# A nanobody interface on a tail fibers protein

The target was a tail fibers protein, or possibly a single domain of it, with the sequence: MAIVKVKFKRLKVNACFTLSMVNGTMALKTSKNTYKILGPYGVTKSSEIAIDEKTLVWADTFQVKRWWKW

The starting binder was a 120-residue nanobody: DVQLVESGGGLVQPGGSLRLSCAASGFVSGILIEGWFRQAPGKEREFIGSISWNFGFPFYAVSEKGRFTISRDNSKNTLYLQMNSLRPEDTAVYYCAALVSEKGRAYSYWGQGTLVTVSS

A model of the two together, with the target as the first chain:
């Protein structure tokens, strides 16, 4: 298990990620360009938050889409 | 499913310290957050704090900030609660719990609890 900095578009849907390794705010990817805040009791009921697909985020390597080699 | 087993509870004098452990086993890849709760006799279950499974970032209930530390040992799939400066009102059964992706919005798996008694 390793934490990497990657573009949001590289995450699987339902991946857990953070925008900052300092503040510890956790989020869950809900679509190709949206996420929700993951609070201490789970995903909040707020609306999905828009995000640019190229935004750099932090995630576990298991949360990143696999690319098969040729 | 996930199995959670707490340990480390016992009798401790006021002002003392105690470290609780929560070992996770089974299908742990689905865990998003692990949390610590407690329930004193006659009271509702109280949230102490949580930690993200992947990142190890803790979140504490405001009332517990400063005395309790939550940490995780990824190599052992074990969650810890370090309690310092213990007081008689900290006497309770302490539970660990896991919030998993398939359930989405609530802690779905709970340990059996470990009793902590703070008394002279």
């Amino acid at each position: 298990m390793a934490i990497v900095k990657v573009k949001f578009k590289r995450l699987k849907v339902n991946a857990c990620f953070t925008l900052s390794m300092v503040n510890g705010t956790m989020a869950l990817k809900t679509s190709k360009n949206t996420y929700k805040i993951l609070g201490p009791y789970g995903v909040t009921k707020s609306s999905e938050i828009a995000i640019d697909e190229k935004t750099l985020v932090w995630a576990d390597t298991f949360q990143v889409k696999r690319w098969w080699k040729w | 499913d996930v199995q959670l087993v707490e340990s480390g509870g016992g009798l401790v004098q006021p002002g003392g310290s105690l470290r609780l452990s929560c070992a996770a086993s089974g299908f742990v890849s689905g865990i998003l957050i692990e949390g610590w709760f407690r329930q004193a006799p006659g009271k509702e279950r109280e949230f102490i704090g949580s930690i993200s499974w992947n990142f190890g970032f803790p979140f504490y209930a405001v009332s517990e900030k400063g005395r309790f530390t939550i940490s995780r040992d990824n190599s052992k799939n074990t969650l810890y609660l370090q309690m310092n400066s213990l007081r008689p009102e900290d006497t309770a059964v302490y539970y660990c719990a896991a919030l998993v992706s398939e359930k989405g919005r609530a802690y779905s798996y709970w340990g059996q609890g470990t009793l902590v008694t703070v008394s002279s």

Numbering runs sequentially along each chain rather than by an antibody scheme. The target's site combined a largely nonpolar strand surface, including C16, F17, T18, M26, L28 and L38, with loops around M21 and from G39 to V43. Initially, binder L32 and I33 of CDR1 lay against target L38, while binder S52, F55 and F57 of CDR2 gathered around target M26. Binder F47, F59, L99 and Y107 met the target loop at P40 to G42.

None of these nanobodies was made or assayed; all structures and outcomes were computed. Each candidate was built from the running best and compared with it.

## The CDRs across the strands and loops

The first candidate carried N54I/G104V. Binder N54, in CDR2, had only grazed target M1, I3, D60 and Q63, and G104, in CDR3, had scarcely reached target G42 and V43. With these edits, the predicted hold on the target tightened greatly, and both were carried forward. I54 packed against target M1 and D60, while V104 met target L28 and V43 and formed a backbone-to-backbone hydrogen bond with V43. Firmer packing at two loose spots probably helped, although neither edit could be credited separately.

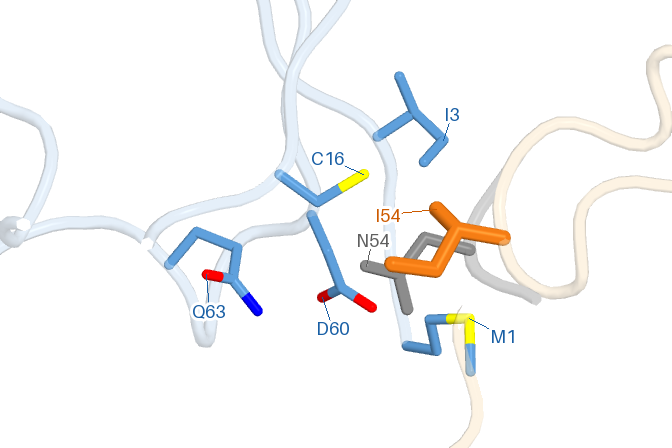
N54I beside target M1, I3, C16, D60 and Q63, with the old side chain gray, the new one orange and target residues blue. These views use one predicted model apiece and draw its polar contacts as dashes; the text counts only contacts that most of the models share.

L32Y/I33W/S52M enlarged three binder residues: L32 had touched target C16 and L38, I33 target M26 and L38, and S52 target M26. The variant was predicted to be strongly affinity-lowering and was dropped. No reliable binding geometry emerged. Crowding around target M26 and L38 was a plausible cause, but could not be assigned to one edit.

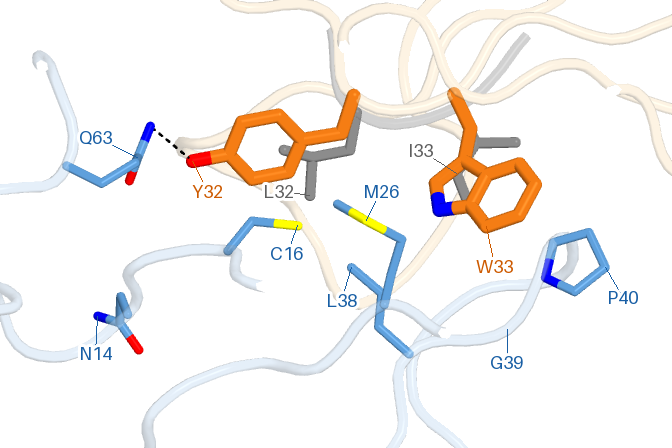
L32Y and I33W near target residues including C16, M26, L38 and P40.

F57Y added a hydroxyl to a CDR2 ring that rested on target T18, M21, G24 and M26. The binder ended up binding far worse in the prediction, so F57 stayed. The variant could not be placed with confidence; perhaps this mostly nonpolar patch offered the hydroxyl no partner to replace water.

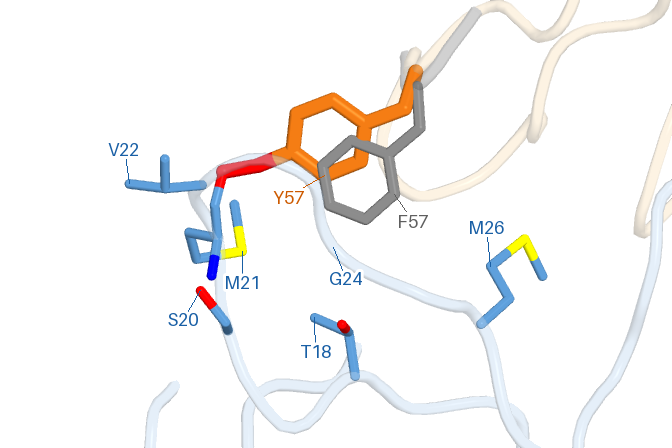
F57Y among target T18, S20, M21, V22, G24 and M26.

Y107L replaced a CDR3 tyrosine that lay against target P40 and hydrogen-bonded to its backbone. Against the running best, the candidate was computed to be far worse and was discarded. Its position on the target was uncertain. Leucine has neither the hydroxyl nor the flat ring that suits proline, and either loss could have mattered.

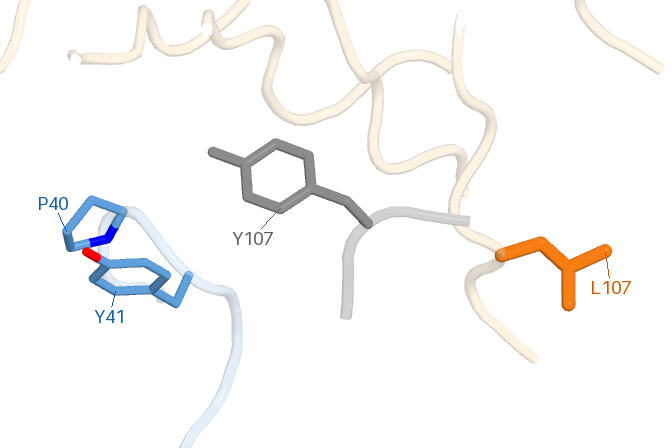
Y107L laid onto the earlier design's pose, beside target P40 and Y41.

S50N/F57W changed two CDR2 residues, S50 at the fringe of target P40 and F57 on target T18, M21, G24 and M26. The modelled hold loosened, and neither edit was kept. N50 hydrogen-bonded to the backbone of target P40, and W57 retained the old ring's partners. Elsewhere, however, binder L32 lost target C16 and binder F55 lost target A59, suggesting that the added bulk had shifted the fit.

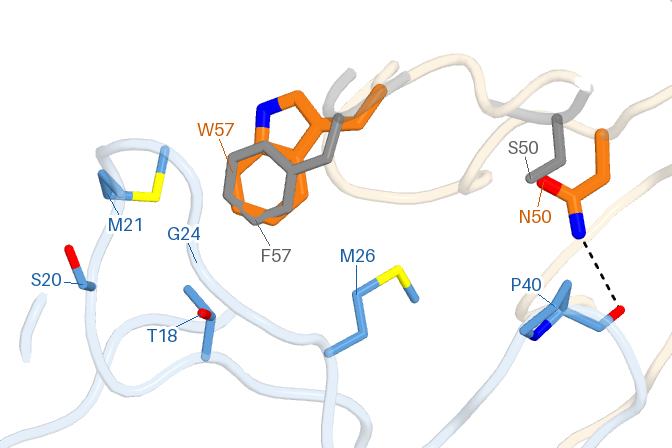
F57W and S50N with target T18, S20, M21, G24, M26 and P40.

L32F/A106S altered binder L32, which sat on target C16 and L38, and A106 in CDR3, which brushed target Y41. This variant was classed as sharply lowering predicted affinity and was set aside. With no dependable model of the complex, contacts could not explain the loss or distinguish between the edits.

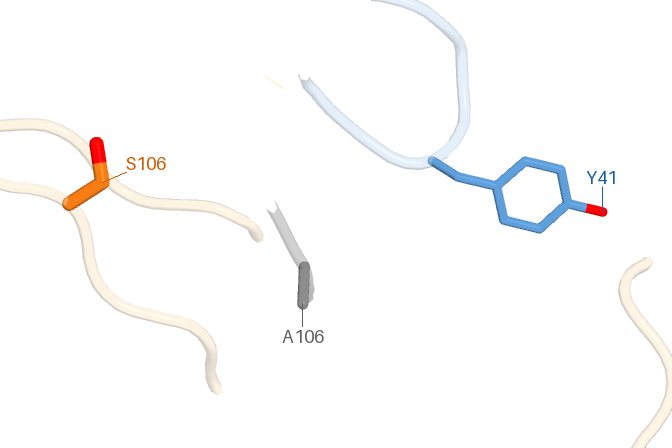
A106S laid onto the earlier design's pose, next to target Y41.

## CDR2 and the surface around target I3

W53R placed arginine at a CDR2 position where tryptophan had made no lasting target contact. The binder ended up with better predicted binding and became the running best. R53 only skimmed target M1, so direct contacts did little to explain the gain. A flexible, charged side chain may simply have suited this peripheral position better than a large aromatic one.

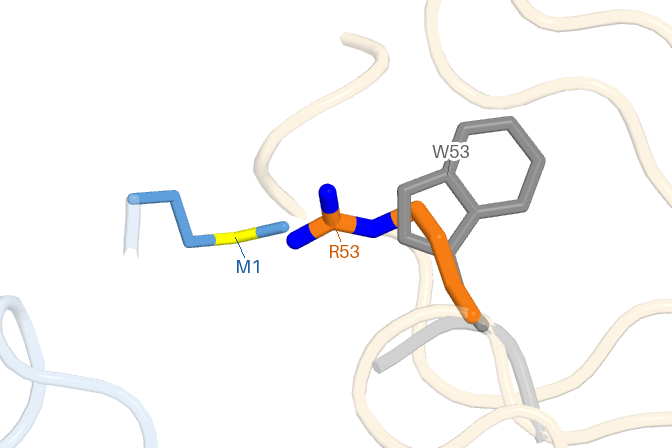
W53R beside target M1.

F55Y modified the CDR2 ring nestled among target I3, F17, T18, M21, M26, W58 and A59. Relative to the running best, computed binding was far worse, and F55 was retained. No convincing bound arrangement was found. A likely reason was that this hydrophobic pocket had neither room nor a polar partner for the hydroxyl.

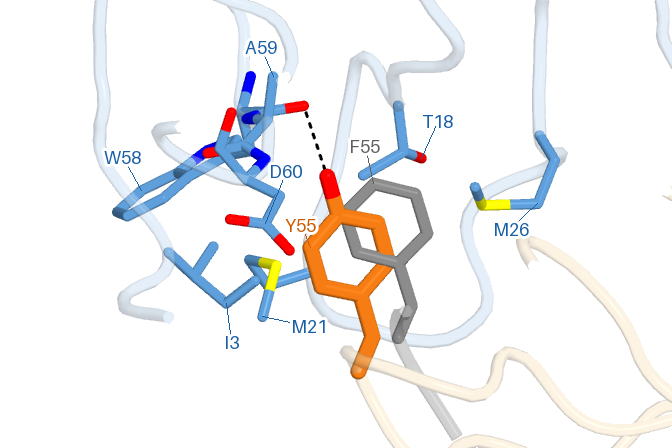
F55Y among target I3, T18, M21, M26, W58, A59 and D60.

## CDR1 and the rim of the site

S29E introduced a negative charge in CDR1, where serine had no persistent contact with the target. The predicted hold was essentially unchanged, and the running best stayed as it was. E29 likewise found no stable partner, consistent with a position outside the interface.

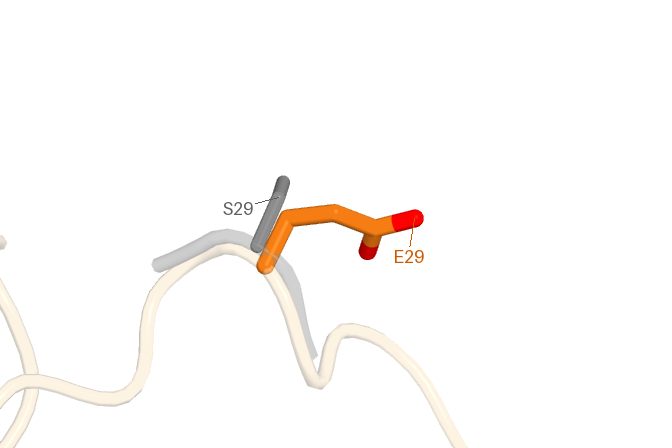
S29E, with no target residue close enough to be drawn.

L32Y was next made alone, replacing a leucine that in the running best touched only target L38. The variant was predicted to be affinity-preserving and was not adopted. Nevertheless, Y32 packed against target C16, L28 and L38 and hydrogen-bonded to target Q63 and the N14 backbone, while binder S101 gained a backbone hydrogen bond to N14. The cost of stripping water from these polar groups may have offset the new bonds. This tolerance cast suspicion on I33W or S52M in the earlier triple edit, although the background had since changed.

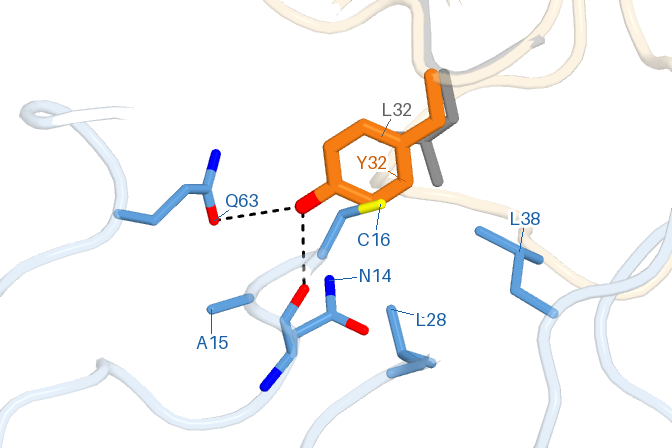
L32Y with target N14, A15, C16, L28, L38 and Q63.

R105E reversed the charge of a CDR3 arginine lying near the similarly positive target K36. The binder was expected to bind about as well as before, and the running best stood. E105 made only glancing contact with target Y41, G42 and V43. Any relief of repulsion was apparently too small to register alone.

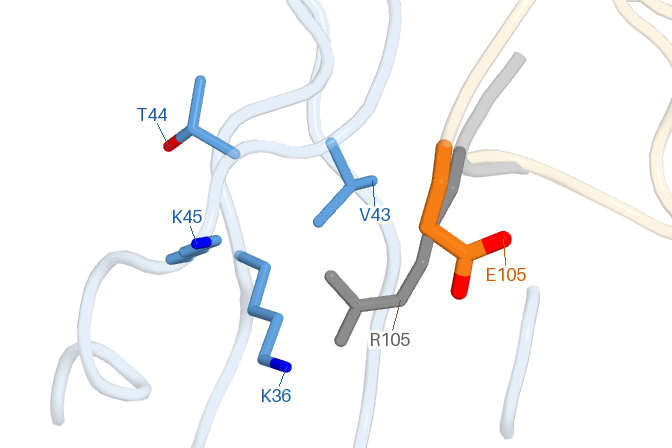
R105E near target K36, V43, T44 and K45.

## The backbone of target P40

Y107T shortened the binder residue that hydrogen-bonded to the backbone of target P40 and leaned on P40 and Y41. Compared with the running best, it was predicted to be far worse and was rejected. The model gave no trustworthy placement. Threonine has a hydroxyl but probably could not reach as far; together with Y107L, this suggested that neither polarity nor hydrophobicity alone could replace tyrosine.

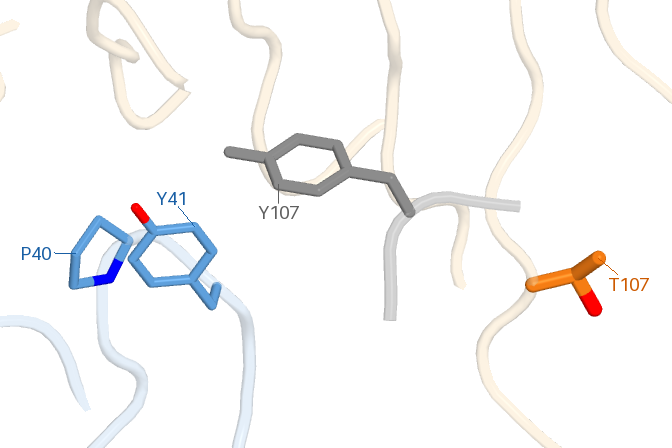
Y107T laid onto the earlier design's pose, beside target P40 and Y41.

S50N, now on its own, replaced the CDR2 serine that lightly touched target P40. The computed hold loosened, so serine remained. N50 again hydrogen-bonded to the P40 backbone, but the bond presumably did not repay the cost of accommodating a larger polar group. S50N could therefore have accounted for the loss with S50N/F57W, leaving the effect of F57W unresolved.

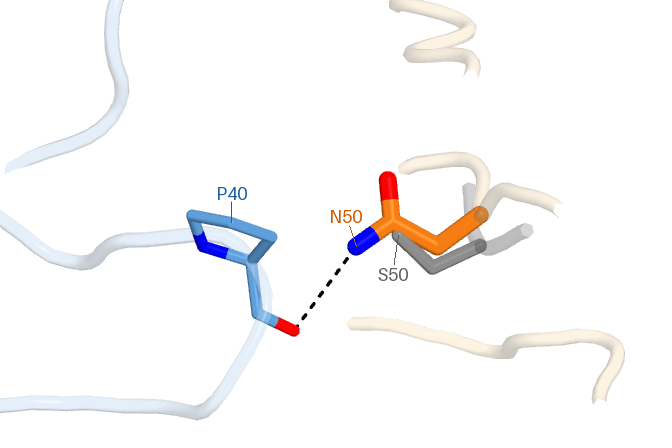
S50N beside target P40.

## The strand surface and its polar borders

L32H/F55L/R105Y involved every CDR. Binder L32 had contacted target L38, F55 had filled the pocket that included target F17, M26 and W58, and R105 had lain near target K36. Predicted affinity fell steeply, and the edits were abandoned. The complex had no well-defined geometry. Loss of the F55 ring was a reasonable suspect given that position's sensitivity, but none of these edits was tested alone.

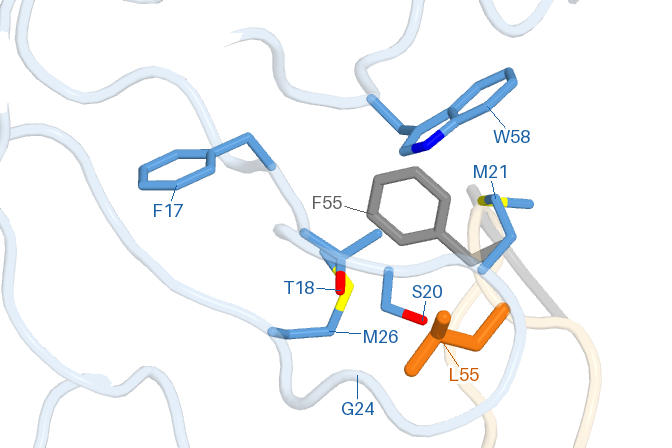
F55L among target F17, T18, S20, M21, G24, M26 and W58.

S29E/L32Y/R105E combined edits previously made singly, at binder S29 with no steady partner, L32 on target L38, and R105 near target K36. The binder ended up binding better in the prediction, and all three edits were carried forward. Y32 again packed against target C16, L28 and L38 and bonded to Q63 and the N14 backbone, and the backbone hydrogen bond between binder S101 and target N14 returned. E29 stayed free, while E105 grazed target Y41, G42 and V43. Since these contacts matched those of the single edits, small benefits may have added up, with no edit demonstrably responsible.

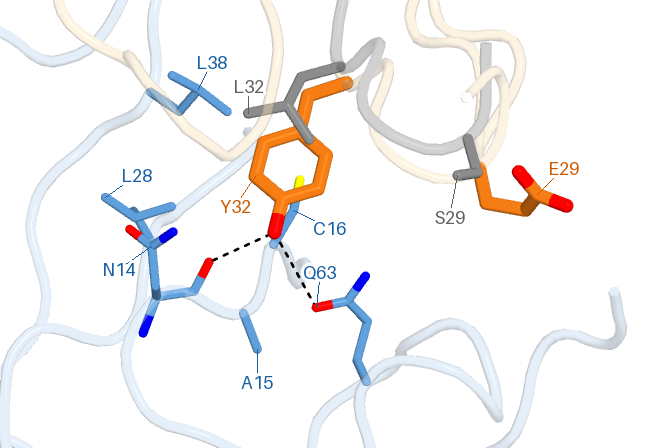
L32Y and S29E, shown with target N14, A15, C16, L28, L38 and Q63.

S101E changed the CDR3 serine that made the backbone hydrogen bond to target N14. Set against the running best, it was computed to be worse and was not kept. E101 bonded to target Q63 instead, and binder I54 gained contact with target I3. Trading a backbone bond for one made by a long, flexible side chain was possibly unfavorable.

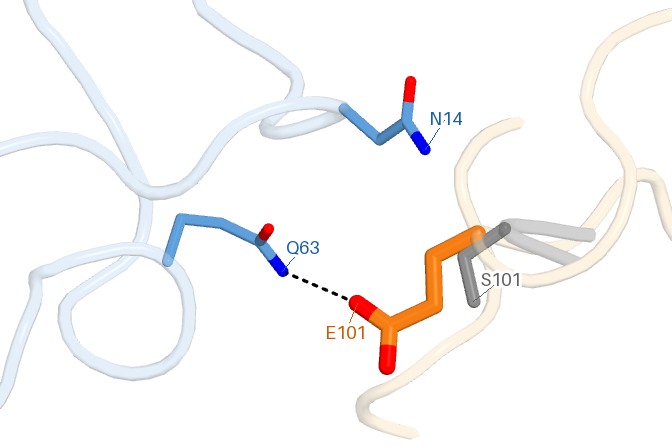
S101E with target N14 and Q63.

F57M substituted a flexible chain for the binder ring spanning target T18, M21, G24 and M26. The predicted hold weakened, and phenylalanine was retained. Of those partners M57 kept only G24, although binder I54 picked up target I3. Hydrophobicity alone seemed insufficient: taken with F57Y, the result suggested a preference for a broad ring without a hydroxyl.

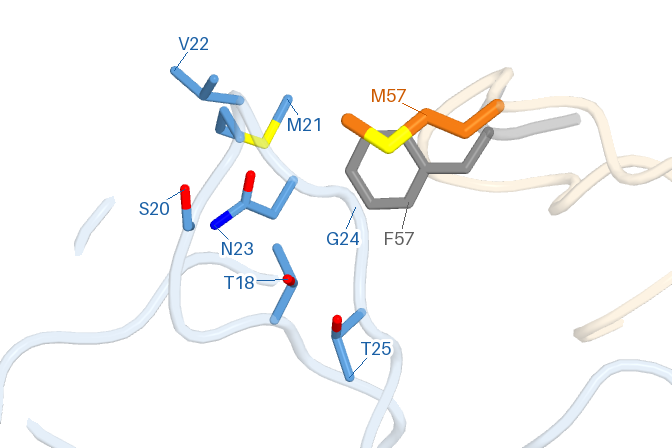
F57M beside target T18 and the loop from S20 to T25.

## The interface as a whole

The best design overall carried S29E/L32Y/W53R/N54I/G104V/R105E. It was predicted to bind far better than the starting nanobody, with moderate confidence in the modelled interface.

Its sequence was: DVQLVESGGGLVQPGGSLRLSCAASGFVEGIYIEGWFRQAPGKEREFIGSISRIFGFPFYAVSEKGRFTISRDNSKNTLYLQMNSLRPEDTAVYYCAALVSEKVEAYSYWGQGTLVTVSS

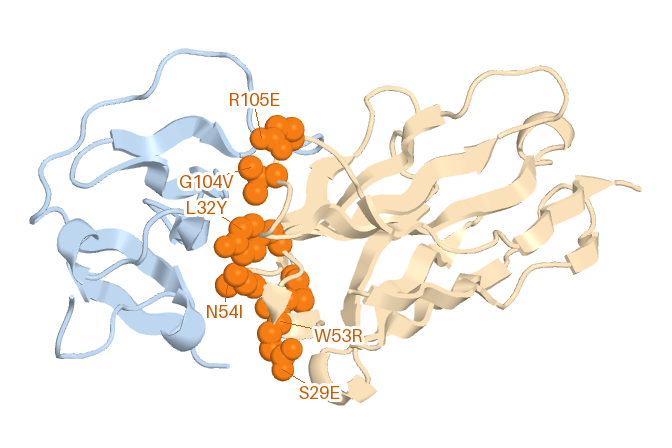
The final complex, with the target pale blue, the binder pale orange and side chains that differ from the start as orange spheres.

The predictions favored a binder anchored by phenylalanines at 55 and 57, against the nonpolar surface around target M21 and M26, and by tyrosine at 107, reaching the backbone of target P40. Binder I33, F47, S52 and F59 supplied supporting packing. The branched hydrophobic residues I54 and V104 were favored as a pair, with V104 joining the backbone of target V43. At the rim, arginine was preferred to tryptophan at binder position 53, while E29, Y32 and E105 helped together but not singly. Small serines suited binder positions 50 and 101.

The predictions argued against adding a hydroxyl at binder 55 or 57, replacing ring 57 with methionine, shortening Y107, or enlarging 33 and 52 together. They also disfavored N50 and E101, each of which made a new hydrogen bond yet lowered predicted affinity.